# Minibinder design against an Oscillatoriales TNase-like domain-containing protein

Target sequence: MKMKVAFITDGDTIGVICPSQFEGNKRLRLVGIDCPERKSVEGQIARDYTYSLCPPNQEIKVVLVTGDRHWGRLVGAVYIEEGIYVNELIVSAGWARAVPEFQIQTPQWERIVKAEEWAKRRKLGIWAEGANSRGSQYK

Starting 64-residue minibinder: MKKISEAKTAQDFIILLLINNEEFKNIRIPKNLRKDFKKAKRIARRTKKYLKKYGKIPDYKIEF

The site is largely helical. It runs from target Asp48, Tyr49 and Ser52, past a loop carrying Glu81, Ile84 and Tyr85, to Glu88, Leu89, Trp118 and Arg122. All structures and binding effects here are computed predictions, not measurements.

Each candidate makes changes to the best binder so far, called the template, and is compared with it. The first template is the starting design, which cannot be placed reliably on the target.

## The binder's helices and chain ends

The Gln11Ile/Leu51Val candidate's predicted affinity sinks below the template's. Helix 1 trades an amide for a hydrophobic side chain and helix 2 gets a shorter one, but neither design has a dependable pose to explain the drop.

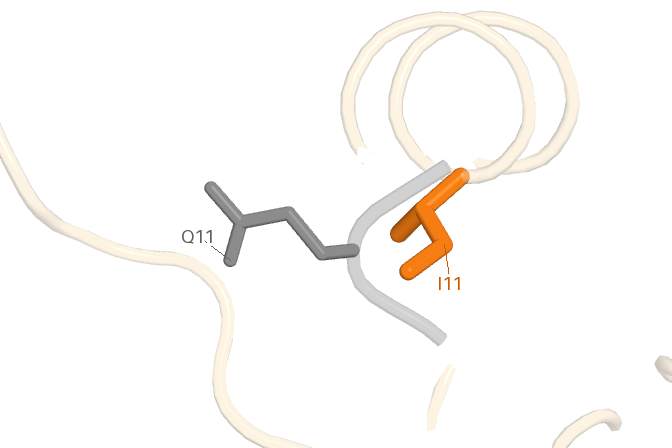
Gln11Ile with the old binder overlaid on the new pose, old side chain gray and new orange; target residues, elsewhere blue, are too distant to draw. In every panel, a dashed line is a polar contact in that particular model; the discussion ignores those that don't recur across predictions.

Tyr50Ile with Leu51Tyr seems to hurt modelled binding. The pair moves an aromatic ring one position along helix 2, and the binder's placement remains uncertain.

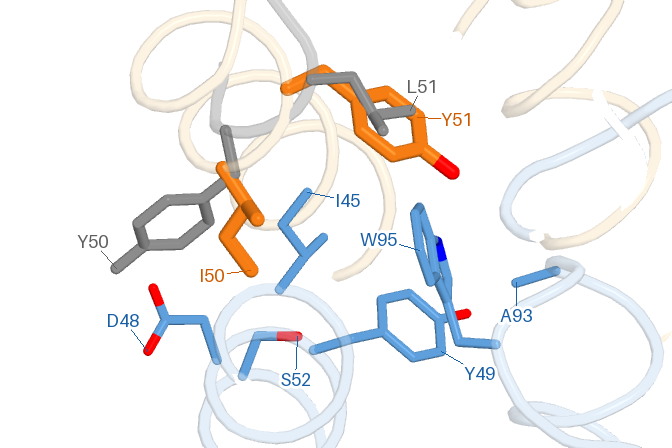
Tyr50Ile and Leu51Tyr near target Asp48, Tyr49 and Ser52, with the old binder overlaid on the new pose.

Should Met1Ile and Glu63Lys be made, recognition of the target is expected to deteriorate. One end gains a branched side chain and the other a reversed charge, with no trustworthy contacts to interpret.

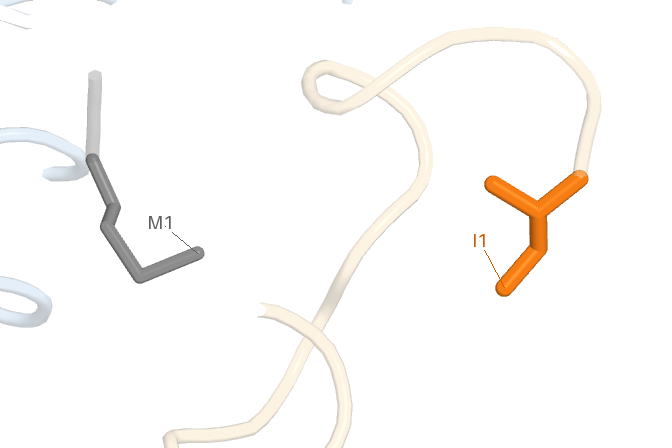
Met1Ile, overlaid in the new pose, with no target residue nearby.

The computed affinity of Lys2Gln with Ile62Asn falls below the template's. Neutral amides replace a charged and a hydrophobic residue in the terminal loops, and the pose stays unresolved.

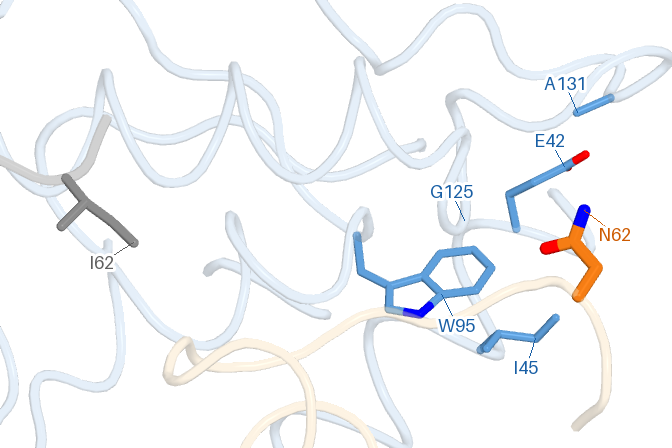
Ile62Asn, overlaid in the new pose, near target Glu42, Ile45 and Trp95.

Ile15Val with Glu63Met appears to weaken predicted binding. Shortening a helix 1 side chain and removing a tail charge yields no reliable pose, so the starting design remains the template.

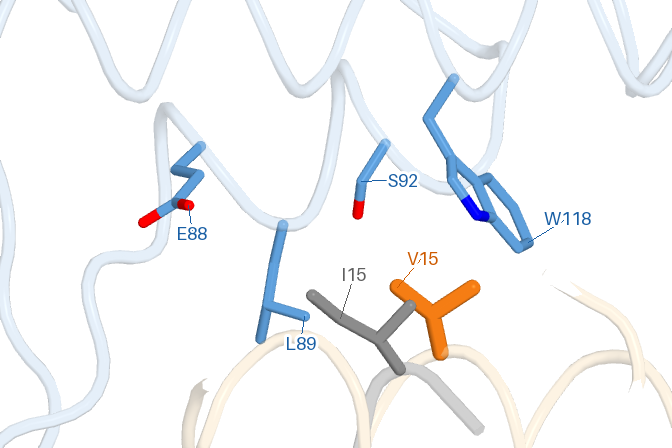
Ile15Val beside target Glu88, Leu89, Ser92 and Trp118.

## Helix 1 and the target surface from Ile84 to Trp118

With Ile19Thr and Leu51Met, recognition is predicted to improve greatly. The binder now takes a well-defined pose. Its Thr19 rests against target Ala93, Trp118 and Leu124, hydrogen-bonds to Trp118 and makes a backbone hydrogen bond with Arg122, while binder Met51 lies against target Asp48.

Threonine keeps isoleucine's branching but is smaller and carries a hydroxyl, which plausibly suits this partly polar spot. The two contributions are not separated, and both changes enter the template.

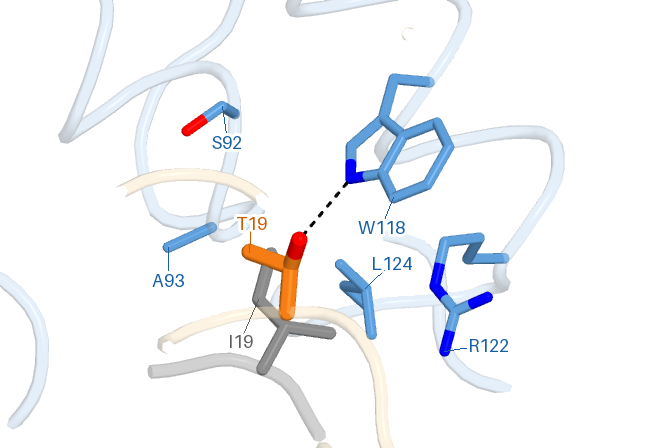
Ile19Thr among target Ala93, Trp118, Arg122 and Leu124.

The Gln11Asp/Ile14Leu candidate's predicted affinity sinks far below the template's. Binder Gln11 lies across target Ile84, Tyr85, Glu88 and Leu89, hydrogen-bonding to Glu88 and the Tyr85 backbone. Aspartate keeps the backbone bond and gains a salt bridge with target Arg111, but loses the packing and brings a negative charge close to Glu88, a likely cost. Binder Leu14 meets target Ile84 and Leu89 as isoleucine does, and the pose shifts.

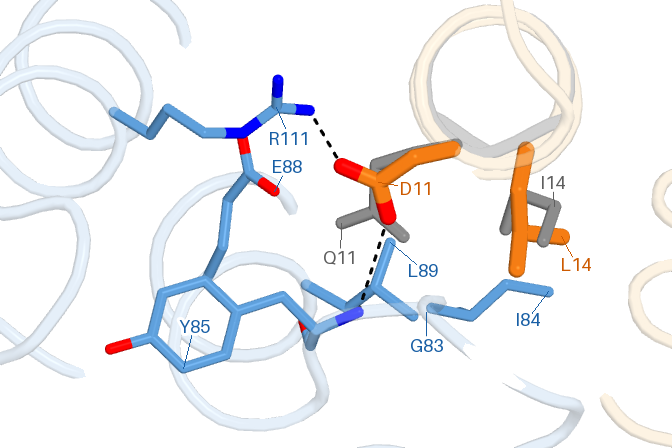
Gln11Asp and Ile14Leu with target Ile84, Tyr85, Glu88, Leu89 and Arg111.

Ile14Tyr with Ile15Met seems to hurt modelled binding severely. In the template, binder Ile14 contacts target Ile84 and Leu89, and binder Ile15 contacts target Glu88, Leu89, Ser92 and Trp118. The candidate has no dependable pose, perhaps because a bulky ring and a longer chain fit poorly there.

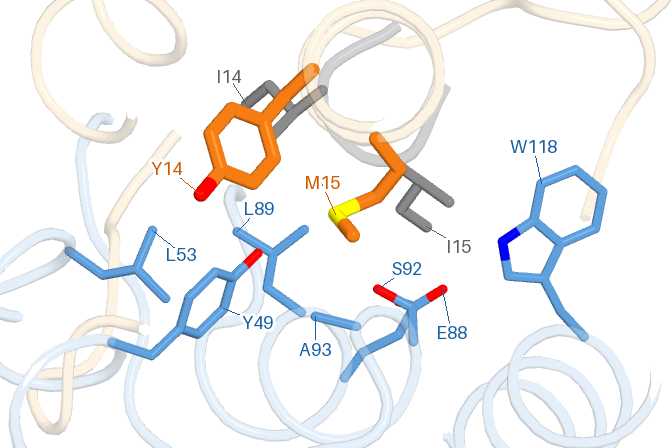
Ile14Tyr and Ile15Met, overlaid in the template's pose, near target Tyr49, Leu89 and Trp118.

Should Thr19Gly and Met51Leu be made, recognition is expected to deteriorate. Glycine gives up threonine's hydrogen bonds and only grazes target Leu124. Binder Leu51 reaches target Tyr49 and Ser52 as well as Asp48, while binder Tyr50 loses its contact with that aspartate. The wider packing apparently does not make up for the losses.

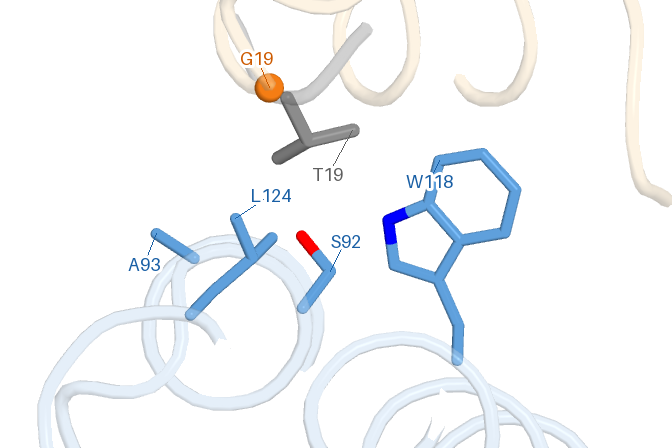
Thr19Gly beside target Ser92, Ala93, Trp118 and Leu124.

The computed affinity of Gln11Arg with Asn20Phe drops far below the template's. Arginine replaces a closely packed, hydrogen-bonded glutamine, and phenylalanine replaces a loop residue that just brushes target Arg122. The binder can no longer be placed reliably. Arginine may be too long, or repelled by target Arg111, but either change could be responsible.

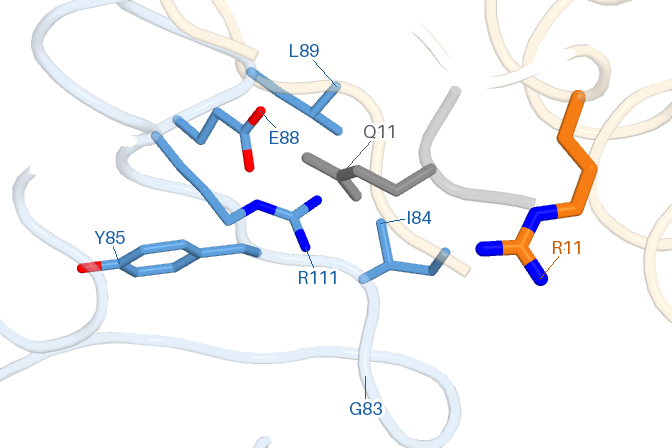
Gln11Arg, overlaid in the template's pose, near target Tyr85, Glu88 and Arg111.

Ile14Leu with Glu63Asp seems to help predicted binding. Leucine keeps the contacts with target Ile84 and Leu89, and binder position 63 has no lasting contact before or after. Elsewhere, binder Asn20 gains target Trp118, binder Met51 gains target Ser52, and binder Arg46 exchanges a hydrogen bond to target Gln58 for a salt bridge with Glu81.

Leucine's different branching may let the helices settle more favorably, though its effect is not isolated. The result also points to Gln11Asp as the liability in the earlier pairing. Both Ile14Leu and Glu63Asp join the template.

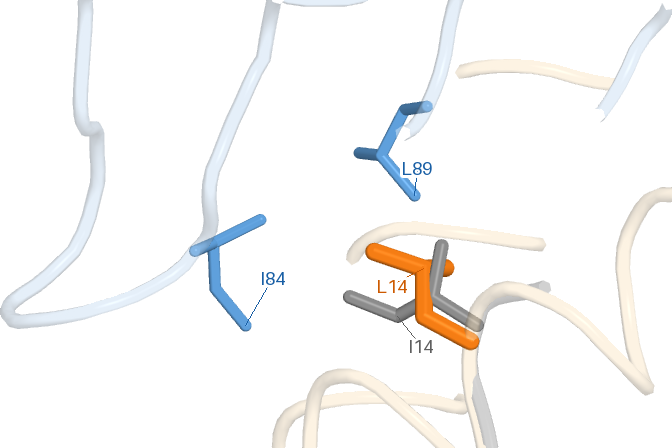
Ile14Leu against target Ile84 and Leu89.

## Helix 2, the tail and the interface rim

With Thr47Val and Lys56Phe, recognition is predicted to continue about unaltered. Binder Thr47 touches target Tyr49, and valine adds Ser52 and Leu53, while binder position 56 stays free. In the shifted pose, binder Arg46 trades its salt bridge for a hydrogen bond to the target Ser52 backbone, and binder Met51 loses that serine. Gains and losses may cancel, and the template is kept.

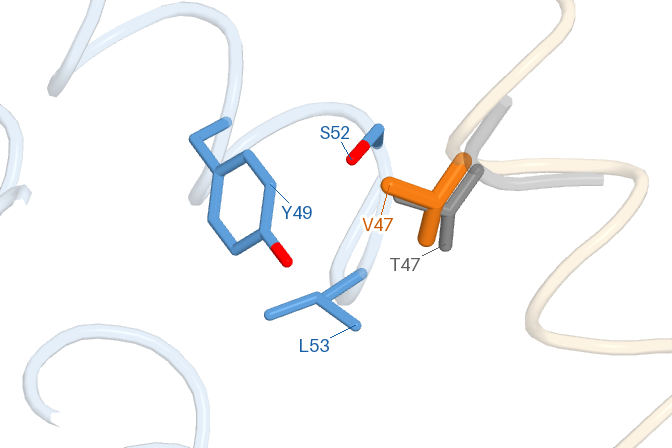
Thr47Val beside target Tyr49, Ser52 and Leu53.

The Asn32Glu/Ile57Glu candidate's predicted affinity stays roughly level with the template's. Neither position engages the target steadily, before or after. The pose shifts, parting binder Arg46 from target Glu81 and binder Met51 from target Ser52, which suggests that those contacts are dispensable. Neither change is adopted.

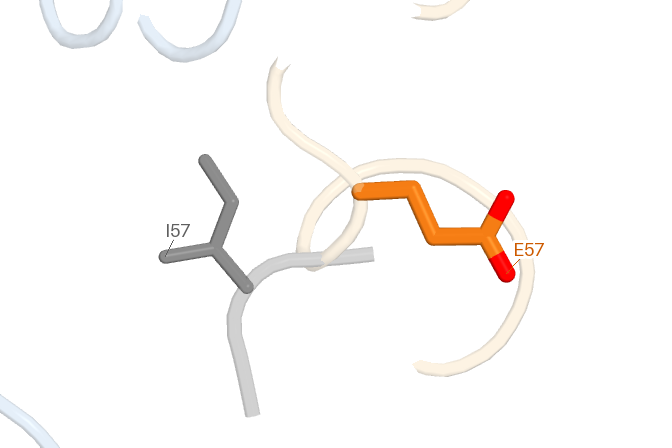
Ile57Glu, overlaid in the new pose, with no target residue nearby.

Ala10Lys with Lys56Phe appears to hurt modelled binding badly. Binder Ala10 only skims target Ile84, whereas lysine presses against it and hydrogen-bonds to the backbone of target Glu81 and Glu82. Binder Lys39 loses its own bond to the Glu81 backbone, and binder Phe56 grazes target Asp48. Since Lys56Phe is tolerated alongside Thr47Val, the likelier cause is two lysines competing for one target loop.

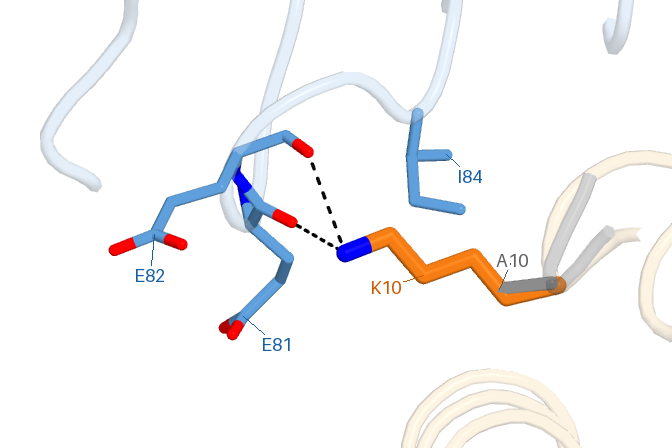
Ala10Lys beside target Glu81, Glu82 and Ile84.

Should Asp59Gln and Tyr60Trp be made, recognition is expected to stay much the same. Binder Gln59 gains a contact with target Arg47, while tryptophan, like tyrosine, finds no steady partner. Binder Arg46 and Met51 again lose target Glu81 and Ser52 respectively, and the template stands.

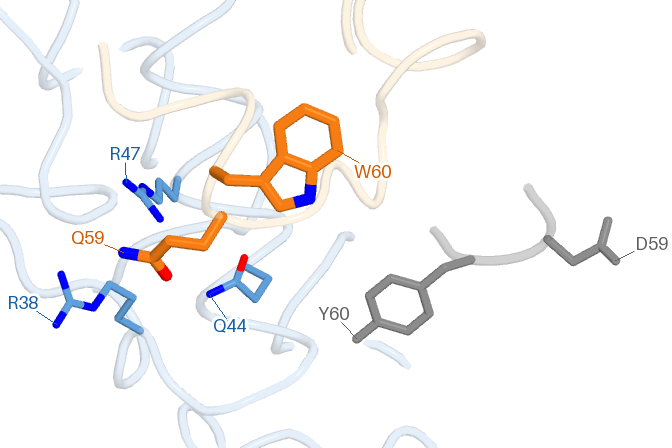
Asp59Gln and Tyr60Trp, overlaid in the new pose, near target Arg38, Gln44 and Arg47.

The computed affinity of Leu16Phe with Tyr60Lys sinks far below the template's. Binder Leu16 leans on target Trp118, but phenylalanine does not, and binder position 60 remains unengaged. The pose shifts, and binder Thr19, Asn20 and Lys39 lose contacts with target Ala93, Arg122 and Glu81 respectively. The larger ring may unseat helix 1, although a cost from the new lysine is possible.

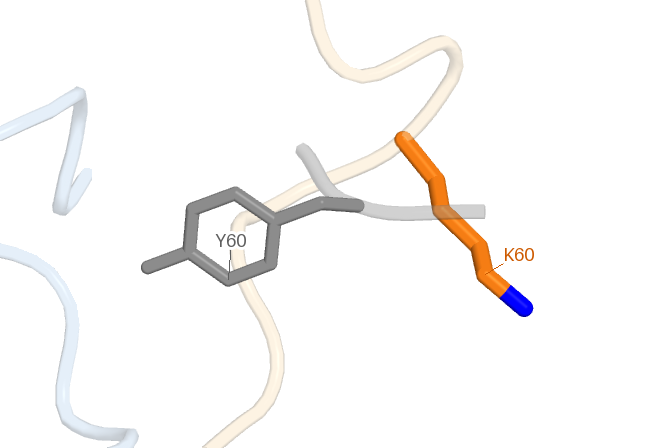
Tyr60Lys, overlaid in the new pose, with no target residue nearby.

Met51Leu with Lys61Glu seems neutral for predicted binding. Leucine keeps target Tyr49 and Ser52 but loses Asp48. Binder position 61 stays free, and binder Lys39 gains a hydrogen bond to the target Glu82 backbone. The template is unchanged, but this tolerance suggests that position 19 matters more than 51 in the candidates that alter both.

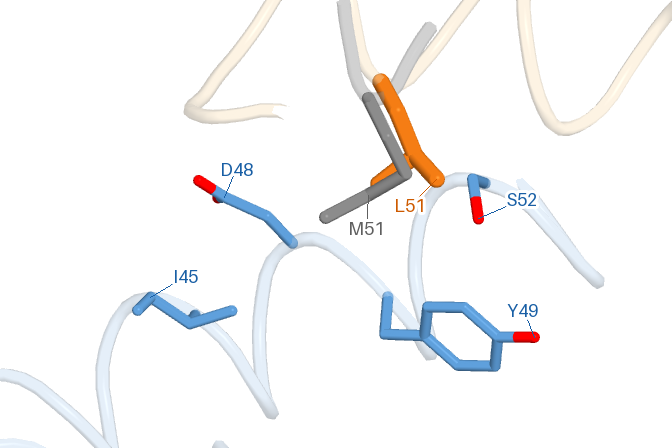
Met51Leu beside target Ile45, Asp48, Tyr49 and Ser52.

With Ile57His and Tyr60His, recognition is predicted to continue essentially unaltered. Both previously unengaged positions now touch target Ile45, and binder His60 also reaches target Val41. Binder Lys39 again gains the target Glu82 backbone. These additions appear to contribute little, and the changes are not carried forward.

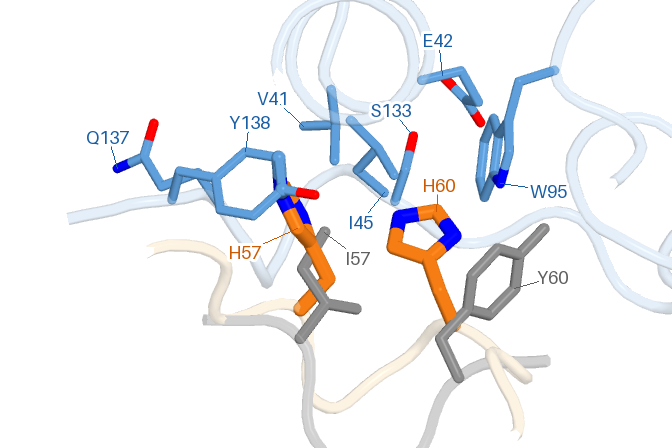
Ile57His and Tyr60His near target Val41, Glu42, Ile45 and Trp95.

The Met1Tyr/Ile57Tyr candidate's predicted affinity falls far below the template's. In the template, binder Met1 rests on target Trp118 and binder Ile57 has no steady partner. With both tyrosines, no reliable pose emerges. Position 57 accepts glutamate and histidine in other pairings, so Met1Tyr is the more plausible cause.

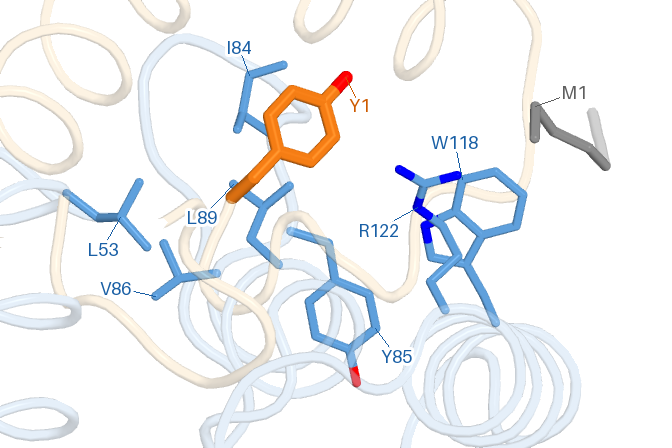
Met1Tyr, overlaid in the template's pose, with target Ile84, Leu89, Trp118 and Arg122.

## The whole interface

The best design carries Ile14Leu, Ile19Thr, Leu51Met and Glu63Asp. It has a confidently modelled interface and is predicted to bind far better than the start.

Final sequence: MKKISEAKTAQDFLILLLTNNEEFKNIRIPKNLRKDFKKAKRIARRTKKYMKKYGKIPDYKIDF

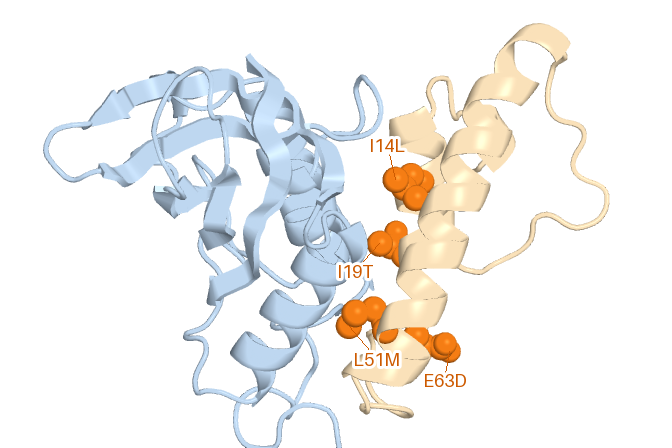
The final complex, target pale blue and binder pale orange, with side chains that differ from the start as orange spheres.

On helix 1, the predictions favor hydrophobic packing flanked by neutral hydrogen-bonding residues. Binder Gln11 pairs with target Tyr85 and Glu88, and the small, hydroxyl-bearing binder Thr19 fits among target Ala93, Trp118 and Leu124. Between them, aliphatic binder Leu14 and Ile15 cover target Ile84, Glu88, Leu89 and Ser52. Binder Met1, Leu16 and Asn20 gather around target Trp118, and binder Asp12 forms a salt bridge with target Arg111.

On helix 2, the favored design presents basic Lys39, Arg42 and Arg46, along with Ile43, to the target's Glu81 loop. Binder Thr47, Tyr50 and Met51 cover the target helix from Asp48 to Ser52, where valine at binder position 47 and leucine at 51 also appear acceptable.

Because every change is tested in a pair, the cautions are inferences. The predictions argue against a charge at binder position 11, lysine at 10, glycine at 19, and aromatic rings at 1, 14, 16 or 20. Extra contacts from tail positions 57 to 60 bring no clear predicted gain.